# Editing a minibinder against a replication terminator protein

The target is a replication terminator protein from Bacillaceae, or possibly one domain of it. Its binding site combines a strand, a helical surface and neighboring loops.

Target sequence: MENNYEINLSKLANGGLQERFNAEMERILDNIADQNTDPGAKRKVTMNITFKPNDNRDIADTVIEVKSTLAPAVGVPTSIVIGQDNDGKVVGQELKSRIKDQTYFDEEGVKTDTGDMIYDLRKSK

Starting binder, 65 residues: SILDAIQKNGSLQIDIIIYDDPDKGIHIELTAKYSNGEIIKLSALLSTFDREEIKKRVMEMLDKV

Co-folded model of the target and the binder:
């Protein structure tokens, strides 16, 4: 009997660890390559390996769990201006090309066809 | 070691963090923590996103814990 027990994670469980790892790695790599995610966000694969020897300590049961944490798809921000027309009916319009924090426009804002102010971006108070 | 963890009813948690830094390339950071408190940290940097090279490198790092 050779006393140099060679336990390599790559061969553990007759290659079962490697198979589980490769499946999760493909998910991670797909997530990194996904153009809807931030490639610089950290992805994580976690392996938990537990050894439970029997009472005689001549056999050890081993449980392997592999999971991953992916980066989410980046959000799609948009802004919707809500106001009223001259008849008092609620109207809404998406502000295209505006994103996050503060929508910016000229000094007078957005007006209806009768000159009523739908949204006054000059005064935020 | 793995053999020491087996003999002491231990466990091993391995965290592998991967991200793509546009200036430096693909970072791979591996942390292995044994239940007895021993910690092994390994890192690698790959210049390009290559699925097979990334998987090969991580498996090589796993065999070093």
């Amino acid at each position: 009997m050779e006393n140099n027990y060679e336990i390599n994670l790559s061969k553990l469980a007759n290659g079962g660890l490697q198979e589980r790892f490769n499946a999760e790695m493909e998910r991670i790599l797909d997530n990194i390559a996904d153009q809807n995610t931030d490639p610089g966000a950290k992805r994580k694969v976690t392996m938990n390996i537990t050894f439970k020897p029997n009472d005689n300590r001549d056999i050890a049961d081993t449980v392997i769990e592999v999971k991953s944490t992916l980066a989410p798809a980046v959000g799609v921000p948009t802004s919707i201006v809500i106001g009223q027309d001259n008849d008092g009916k609620v109207v809404g319009q998406e502000l295209k090309s505006r994103i996050k924090d503060q929508t910016y426009f000229d000094e007078e804002g957005v007006k209806t066809d009768t000159g009523d102010m739908i949204y006054d971006l000059r005064k935020s108070k | 070691s793995i053999l020491d963890a087996i003999q002491k009813n231990g466990s091993l948690q391995i965290d592998i963090i991967i991200y793509d830094d546009p200036d430096k390339g693909i970072h791979i950071e591996l942390t292995a923590k044994y239940s007895n408190g021993e910690i092994i940290k390994l890192s690698a940097l790959l210049s390009t996103f290559d699925r097979e090279e990334i998987k090969k490198r991580v498996m090589e790092m796993l065999d070093k814990v």

All structures and binding effects described here are computed predictions rather than measurements.

The binder's first strand pairs with the target strand running from Arg43 to Phe51. Its first helix lies near target Ile7 and Phe51, and its second faces the target surface from Phe21 to Asp30. Each trial edits the template, meaning the best design so far, and is compared with it. Edits always refer to binder residues.

## Trial 1

Q: What do Tyr19→Trp, Lys55→Arg and Leu62→Met do?

A: Predicted binding is about the same, so the template stays. On the binder's strand, Trp19 lies against target Gly40 and Lys42, as tyrosine does. In the second helix, Arg55 keeps the salt bridge to target Glu26 but leaves Leu29, while Met62 retains target Phe21 and Met47 but loses Leu9. Each edit preserves the side chain's general character, which may explain the tolerance.

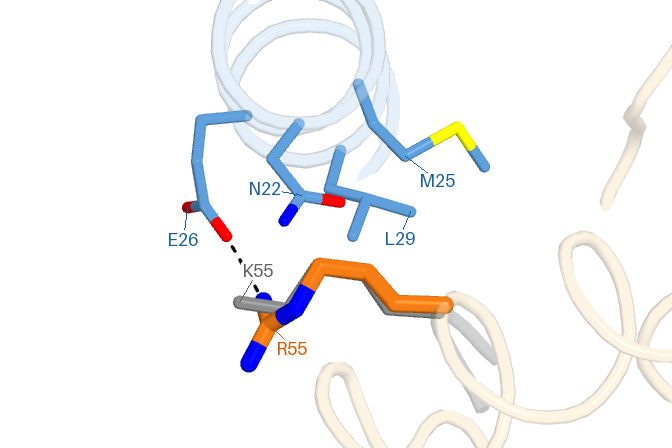
Lys55→Arg beside target Asn22, Met25, Glu26 and Leu29, with the old side chain gray, the new one orange and target residues blue. Throughout, dashed lines are the polar contacts of just the one model drawn; the text follows the consensus of the predictions, so the two can differ.

## Trial 2

Q: How does the design fare with Asn9→Ala and Ile17→Gln?

A: It is predicted to bind about as well, and neither edit is kept. In the binder's loop, Ala9 still touches target Pro53 but cannot make asparagine's hydrogen bond to Arg57. On the strand, Gln17 retains target Lys44 and releases Lys42, which forms a salt bridge with binder Glu29, perhaps compensating.

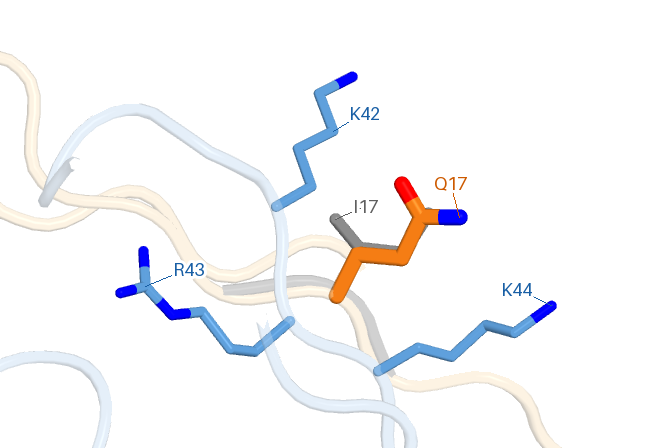
Ile17→Gln with target Lys42, Arg43 and Lys44.

## Trial 3

Q: What follows from Gly10→Ser, Asp20→Ala and Lys55→His?

A: Predicted binding hardly moves, and the template stands. Binder positions 10 and 20 keep their hydrogen bonds to target Phe51 and Pro39, which use the backbone and need no particular side chain. His55 trades the salt bridge for hydrogen bonds to target Asn22 and Glu26.

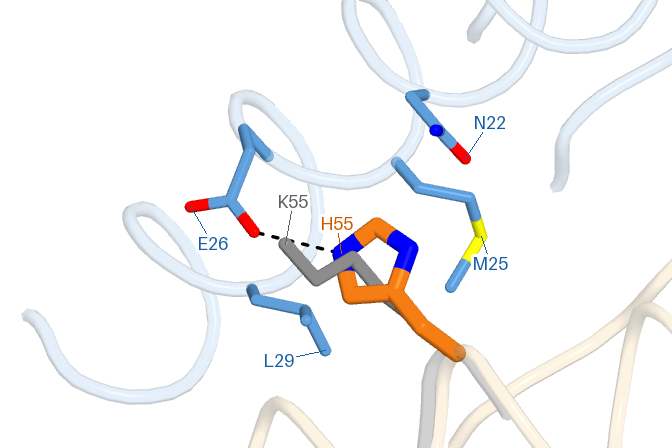
Lys55→His with target Asn22, Met25, Glu26 and Leu29.

## Trial 4

Q: What is the effect of Arg51→Asp with Leu62→Met?

A: The model shows no clear change in binding, so both are dropped. In the binder's second helix, Arg51 forms salt bridges with target Glu26 and Asp30. Aspartate loses these and brings a like charge near Asp30, though it still touches Leu29. Met62 preserves leucine's contacts with target Leu9, Phe21 and Met47. The contacts do not explain why the charge reversal is tolerated.

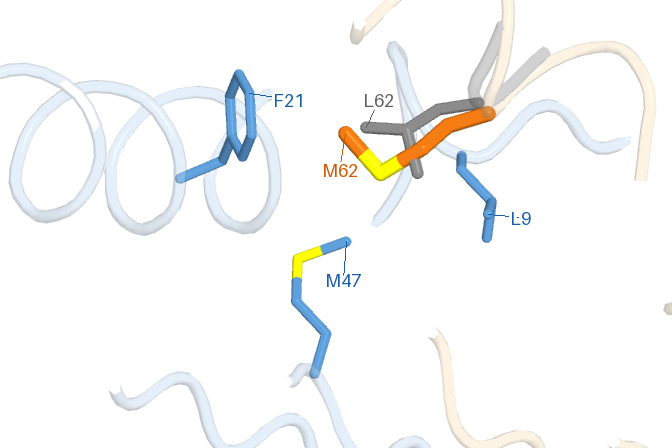
Leu62→Met with target Leu9, Phe21 and Met47.

## Trial 5

Q: What happens with Asn9→Asp, Asp15→Glu and Asp20→Met?

A: Binding is predicted to stay level, and the template is unchanged. Binder Asp9 turns a hydrogen bond with target Arg57 into a salt bridge. On the strand, the longer Glu15 gives up a hydrogen bond to target Thr46 for a salt bridge with Lys44, while Met20 still holds target Pro39. Exposed charge pairs compete with water, which may limit their value.

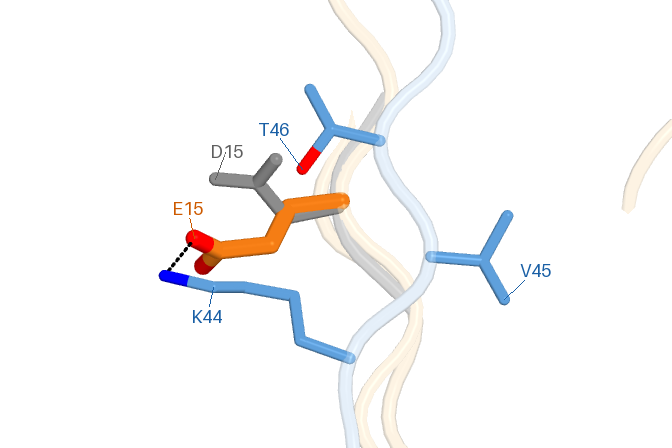
Asp15→Glu with target Lys44, Val45 and Thr46.

## Trial 6

Q: Where do Asp15→Leu, Phe49→Trp and Lys55→Gln lead?

A: They leave predicted binding about the same and are not adopted. The binder does shift on the target. Its loop residue 49, previously against target Leu29, Ile32 and Ala33, now meets Met25, Ile28, Ile32 and Arg43. Gln55 moves to target Gln18 and Phe21, and Leu15 only grazes the target strand. The backbone bond to target Phe51 passes from binder Gly10 to Leu12, suggesting that the paired strands have slipped.

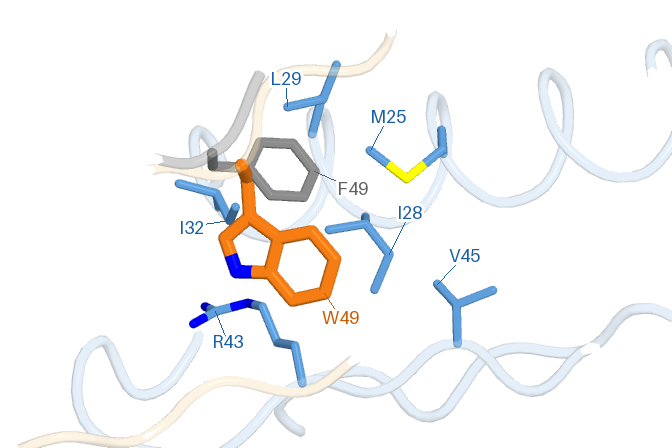
Phe49→Trp, with the old binder superimposed on the new pose, beside target Met25, Ile28, Leu29, Ile32, Arg43 and Val45.

## Trial 7

Q: How do Arg51→Gln and Val65→Glu affect the design?

A: Predicted binding is essentially unchanged, and the template remains. Binder Gln51 replaces the salt bridges with a hydrogen bond to target Asp30 and stays against Leu29. At the binder's end, Val65 only brushes target Leu9, so probably little is lost when glutamate makes no lasting contact.

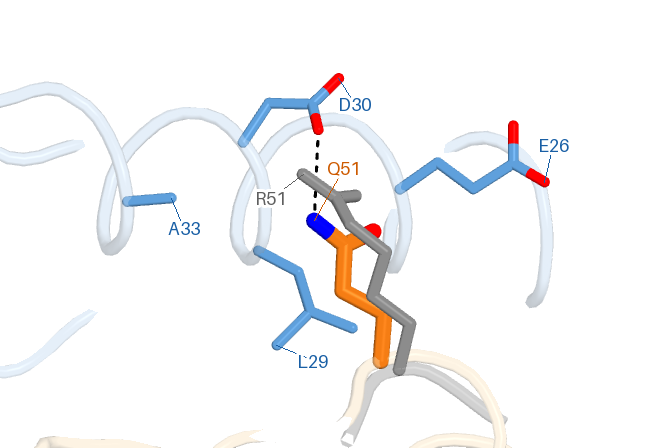
Arg51→Gln with target Glu26, Leu29, Asp30 and Ala33.

## Trial 8

Q: What comes of Leu12→Asp and Asp15→Ser?

A: This design is predicted to bind far worse and is discarded. On the binder's strand, Asp12 keeps the backbone bond to target Ile49 but loses leucine's side-chain packing there. Ser15 loses the hydrogen bond to target Thr46, and some contacts from both binder helices disappear. Since position 15 tolerates other replacements in trials 5 and 6, the likelier cause is a charge at position 12, in hydrophobic surroundings.

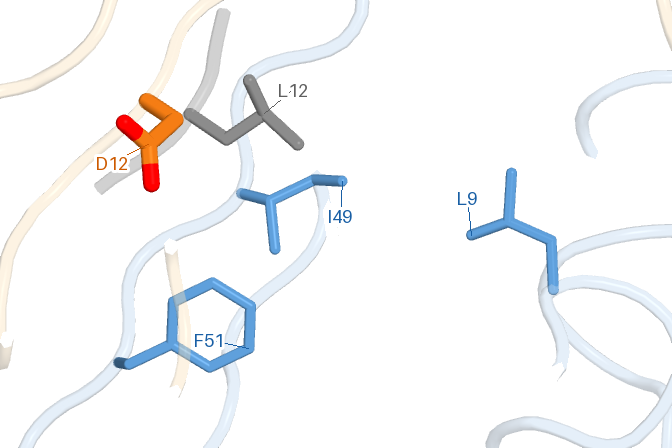
Leu12→Asp with target Leu9, Ile49 and Phe51.

## Trial 9

Q: What do Gln7→Glu and Arg51→Lys change?

A: Predicted binding is much as before, so neither is retained. Position 7, in the binder's first helix, bonds to target Arg57 through its backbone, which glutamate leaves intact. Lys51 keeps the positive charge and the salt bridges to target Glu26 and Asp30.

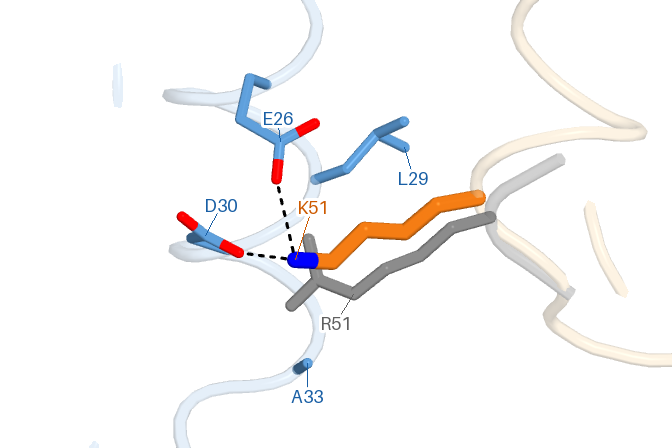
Arg51→Lys with target Glu26, Leu29, Asp30 and Ala33.

## Trial 10

Q: What results from Ile6→Ala, Ser11→Thr and Ile16→Val?

A: The design is predicted to bind better and becomes the template, carrying all three edits. Binder Ala6 still touches target Phe51. Thr11 rests against target Thr50, which serine scarcely reaches. Val16 retains the contact with target Phe21 and the backbone bond to Val45, although binder Leu62 loses target Leu9. Threonine's extra methyl group and its preference for strands may help, but no edit can be credited alone.

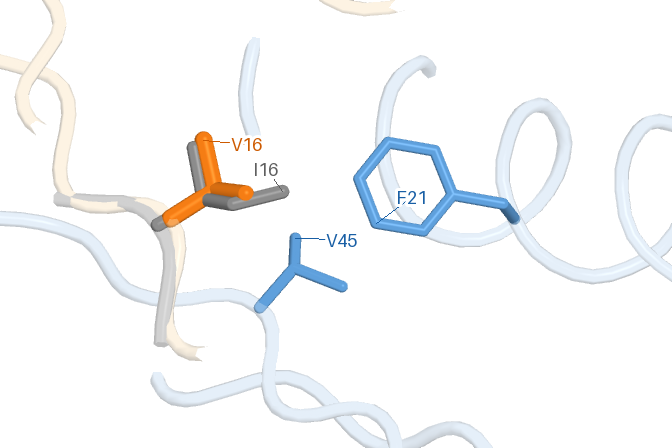
Ile16→Val with target Phe21 and Val45.

## Trial 11

Q: How does the template respond to Ala5→Pro, Val16→Lys and Tyr19→Trp?

A: It is predicted to bind far worse, and the edits are dropped. Binder Lys16 loses both the packing against target Phe21 and the backbone bond to Val45, and Trp19 makes only glancing contact. Pro5 still meets target Phe51, but binder Ile2 loses target Ile7, Leu9 and Phe51. Trp19 is tolerated in trial 1, so the likelier causes are a charge in the hydrophobic core, a proline disturbing the first helix, or both.

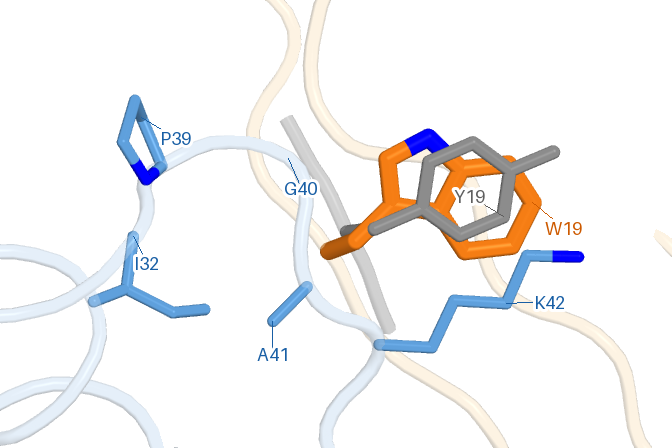
Tyr19→Trp with target Ile32, Pro39, Gly40, Ala41 and Lys42.

## Trial 12

Q: What happens under Ile17→Tyr and Met59→Gln?

A: Predicted binding holds steady, as does the template. Binder Tyr17 lies along target Lys42 and Lys44, like isoleucine. In the second helix, Gln59 exchanges methionine's packing against target Ser10, Gln18 and Phe21 for a hydrogen bond to Gln18. Position 59 may lie near enough to the edge to accept a polar group.

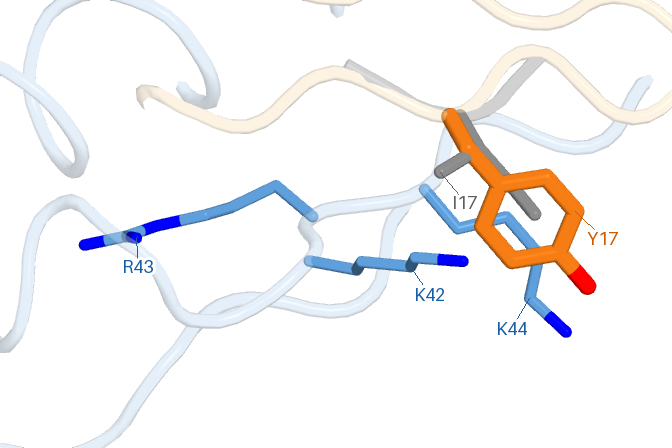
Ile17→Tyr with target Lys42, Arg43 and Lys44.

## Trial 13

Q: What is the outcome of Lys8→Asn and Leu62→Ile?

A: Together they are predicted to bind better, and both enter the template. In the binder's loop, Asn8 hydrogen-bonds to target Arg57, which the like-charged lysine hardly contacts. The template's Leu62 touches only target Phe21, whereas Ile62 also reaches Leu9 and Met47. Binder Ile14 gains contact with target Met47 too. A closer hydrophobic fit, the polar change, or both could account for the gain.

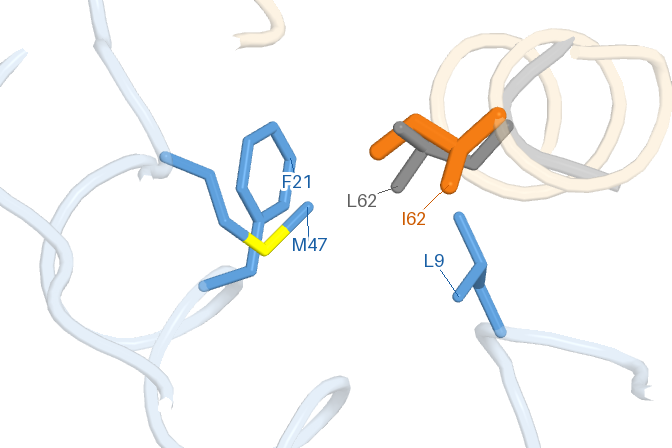
Leu62→Ile with target Leu9, Phe21 and Met47.

## Trial 14

Q: What do Ala6→Leu and Asp20→Ala bring?

A: They make no clear difference to predicted binding and are set aside. Binder Leu6 reaches target Ile7 as well as Phe51, but binder Ile2 loses target Phe51 and binder Leu3 loses target Ile7. The added bulk seems merely to redistribute the first helix's contacts. Ala20 keeps the backbone bond to target Pro39.

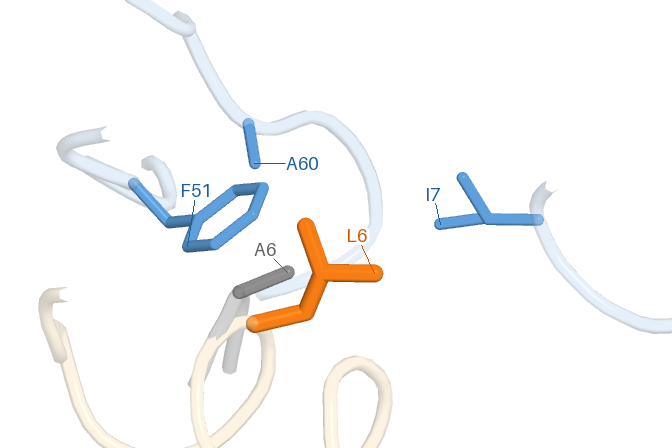
Ala6→Leu with target Ile7, Phe51 and Ala60.

## Trial 15

Q: How do Gln13→Thr, Ile17→Ser and Arg51→Glu play out?

A: Binding is modelled as about equal, so the template stays. Binder Thr13 swaps contact with target Thr46 for a hydrogen bond to Asn48. Ser17 largely withdraws from the target's lysines, and binder Glu29 pairs with target Lys42. Glu51 puts a negative charge near target Glu26 and Asp30 while still touching Leu29. As in trial 4, the salt bridges at position 51 appear dispensable.

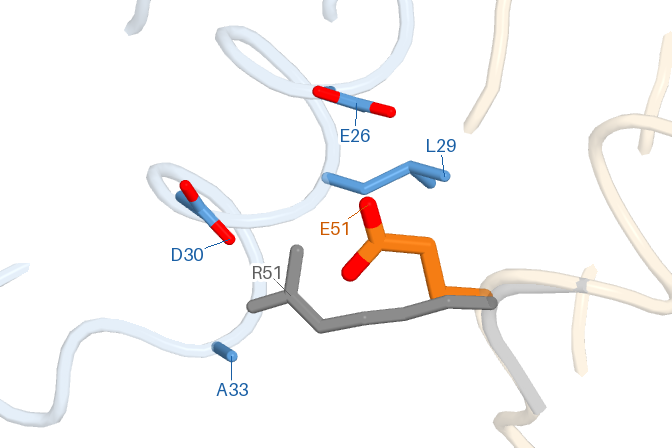
Arg51→Glu with target Glu26, Leu29, Asp30 and Ala33.

## Trial 16

Q: What follows from Ala5→Leu and Ile18→Val?

A: The pair is predicted to bind better, and this design becomes the template. Binder Leu5 offers target Phe51 a larger hydrophobic side chain than alanine. On the strand, Val18 keeps target Ile32 and the backbone bond to Arg43, while trading Met25 for Ile28. Binder Gln13 also gains contact with target Asn48. Improved hydrophobic fit is plausible, though the edits' shares cannot be separated.

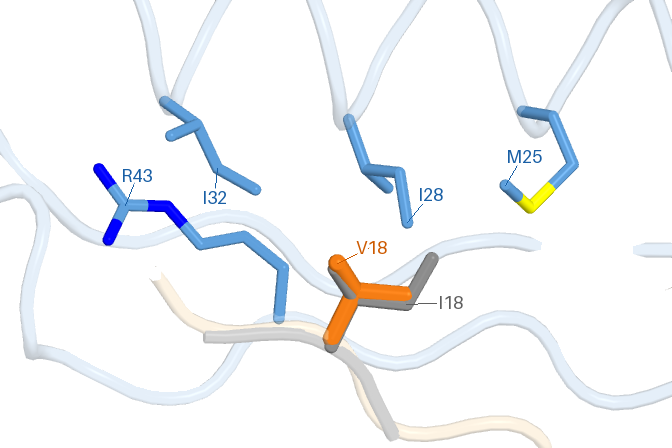
Ile18→Val with target Met25, Ile28, Ile32 and Arg43.

## Trial 17

Q: What is the effect of Leu5→Tyr and Leu12→Val?

A: The design is predicted to bind worse, so neither is kept. Binder Tyr5 still meets target Phe51. Val12 keeps the backbone bond to target Ile49 but loses the side-chain contact, and binder Thr11 parts from target Thr50. Valine may be too short, suggesting that position 12 needs reach as well as hydrophobicity, though tyrosine could share the blame.

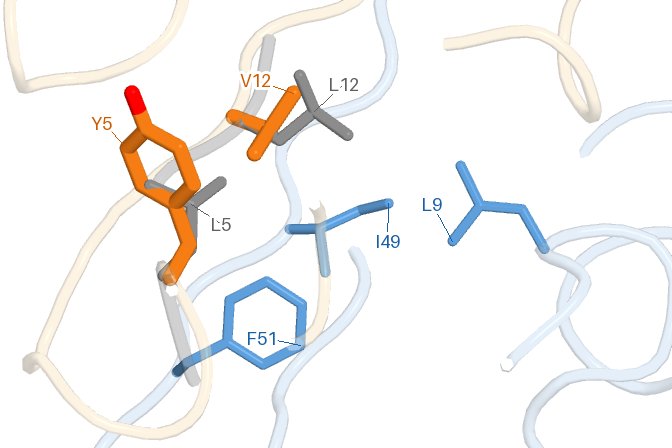
Leu12→Val and Leu5→Tyr with target Leu9, Ile49 and Phe51.

## Trial 18

Q: How does the design do with Leu12→Glu and Met59→Leu?

A: It is predicted to bind worse, and the template is retained. Binder Glu12 preserves the backbone bond to target Ile49 but not the packing. Leu59 keeps target Gln18 and Phe21 while losing Ser10. Position 59 accepts a greater chemical change in trial 12, so the loss of leucine at position 12 is the likelier cause.

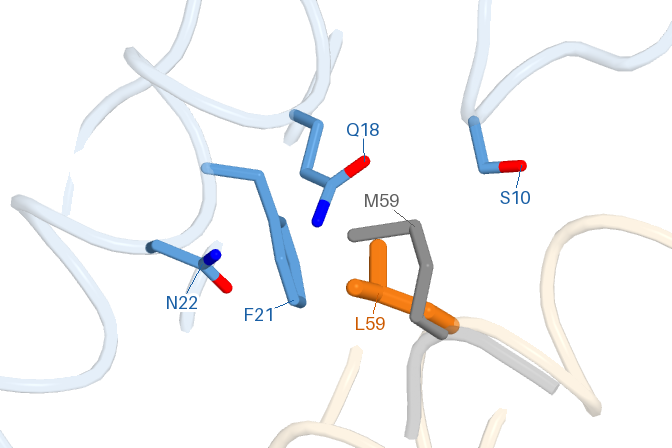
Met59→Leu with target Ser10, Gln18, Phe21 and Asn22.

## Trial 19

Q: What comes of Ala6→Asn, Asn9→Phe and Lys55→Ser?

A: Predicted binding is about the same, and the edits are not kept. Binder Asn6 loses target Phe51, and Ser55 gives up the salt bridge to target Glu26. Binder Phe9 lies against target Arg57 as well as Pro53, and Thr11 now hydrogen-bonds to target Thr50. The gains may offset the losses, or these positions may matter little.

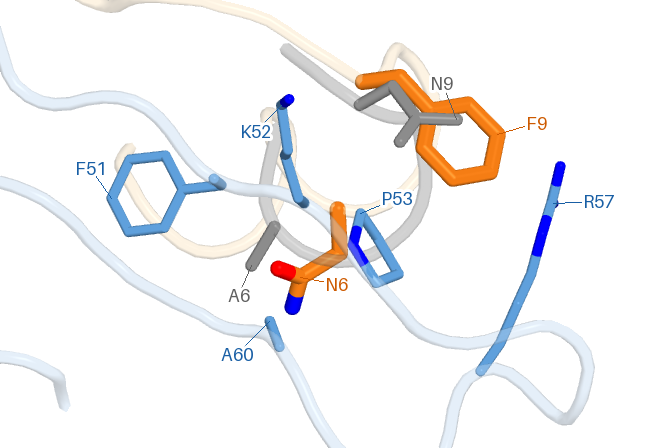
Asn9→Phe and Ala6→Asn with target Phe51, Lys52, Pro53, Arg57 and Ala60.

## The final design

The best design comes from trial 16 and carries Ala5→Leu, Ile6→Ala, Lys8→Asn, Ser11→Thr, Ile16→Val, Ile18→Val and Leu62→Ile. It is predicted to bind far better than the starting binder, with a confidently modelled interface, although binder Asn8's hydrogen bond to target Arg57 does not persist in it.

Final sequence: SILDLAQNNGTLQIDVIVYDDPDKGIHIELTAKYSNGEIIKLSALLSTFDREEIKKRVMEMIDKV

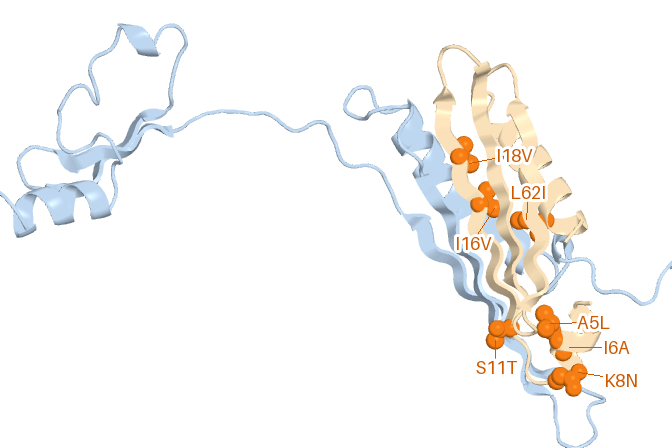
The final complex, with the target pale blue, the binder pale orange and side chains that differ from the start as orange spheres.

## What this target wants from a binder

The predictions favor a binder strand whose backbone pairs with target Arg43, Val45, Met47, Ile49 and Phe51, and whose inward side chains are aliphatic. Binder Leu12 is the clearest case: every replacement loses packing against target Ile49 and belongs to a design predicted to bind worse, though always alongside another edit. Binder Ile14 meets target Met47, Val16 meets target Phe21, and Val18 meets target Ile28 and Ile32.

Around this strand, the favored design offers more hydrophobic surface. Binder Leu5 and Ala6 cover target Phe51, Phe49 lies against target Leu29, Ile32 and Ala33, and Ile62 fits among target Leu9, Phe21 and Met47. Threonine at binder position 11 and asparagine at 8 also accompany predicted gains.

Binder positions 9, 15, 17, 20, 51 and 55 accept varied side chains, and adding or removing salt bridges there brings no clear predicted change. The models argue instead for avoiding a charged or shorter side chain at binder position 12 and, less separably, lysine at 16 and proline at 5.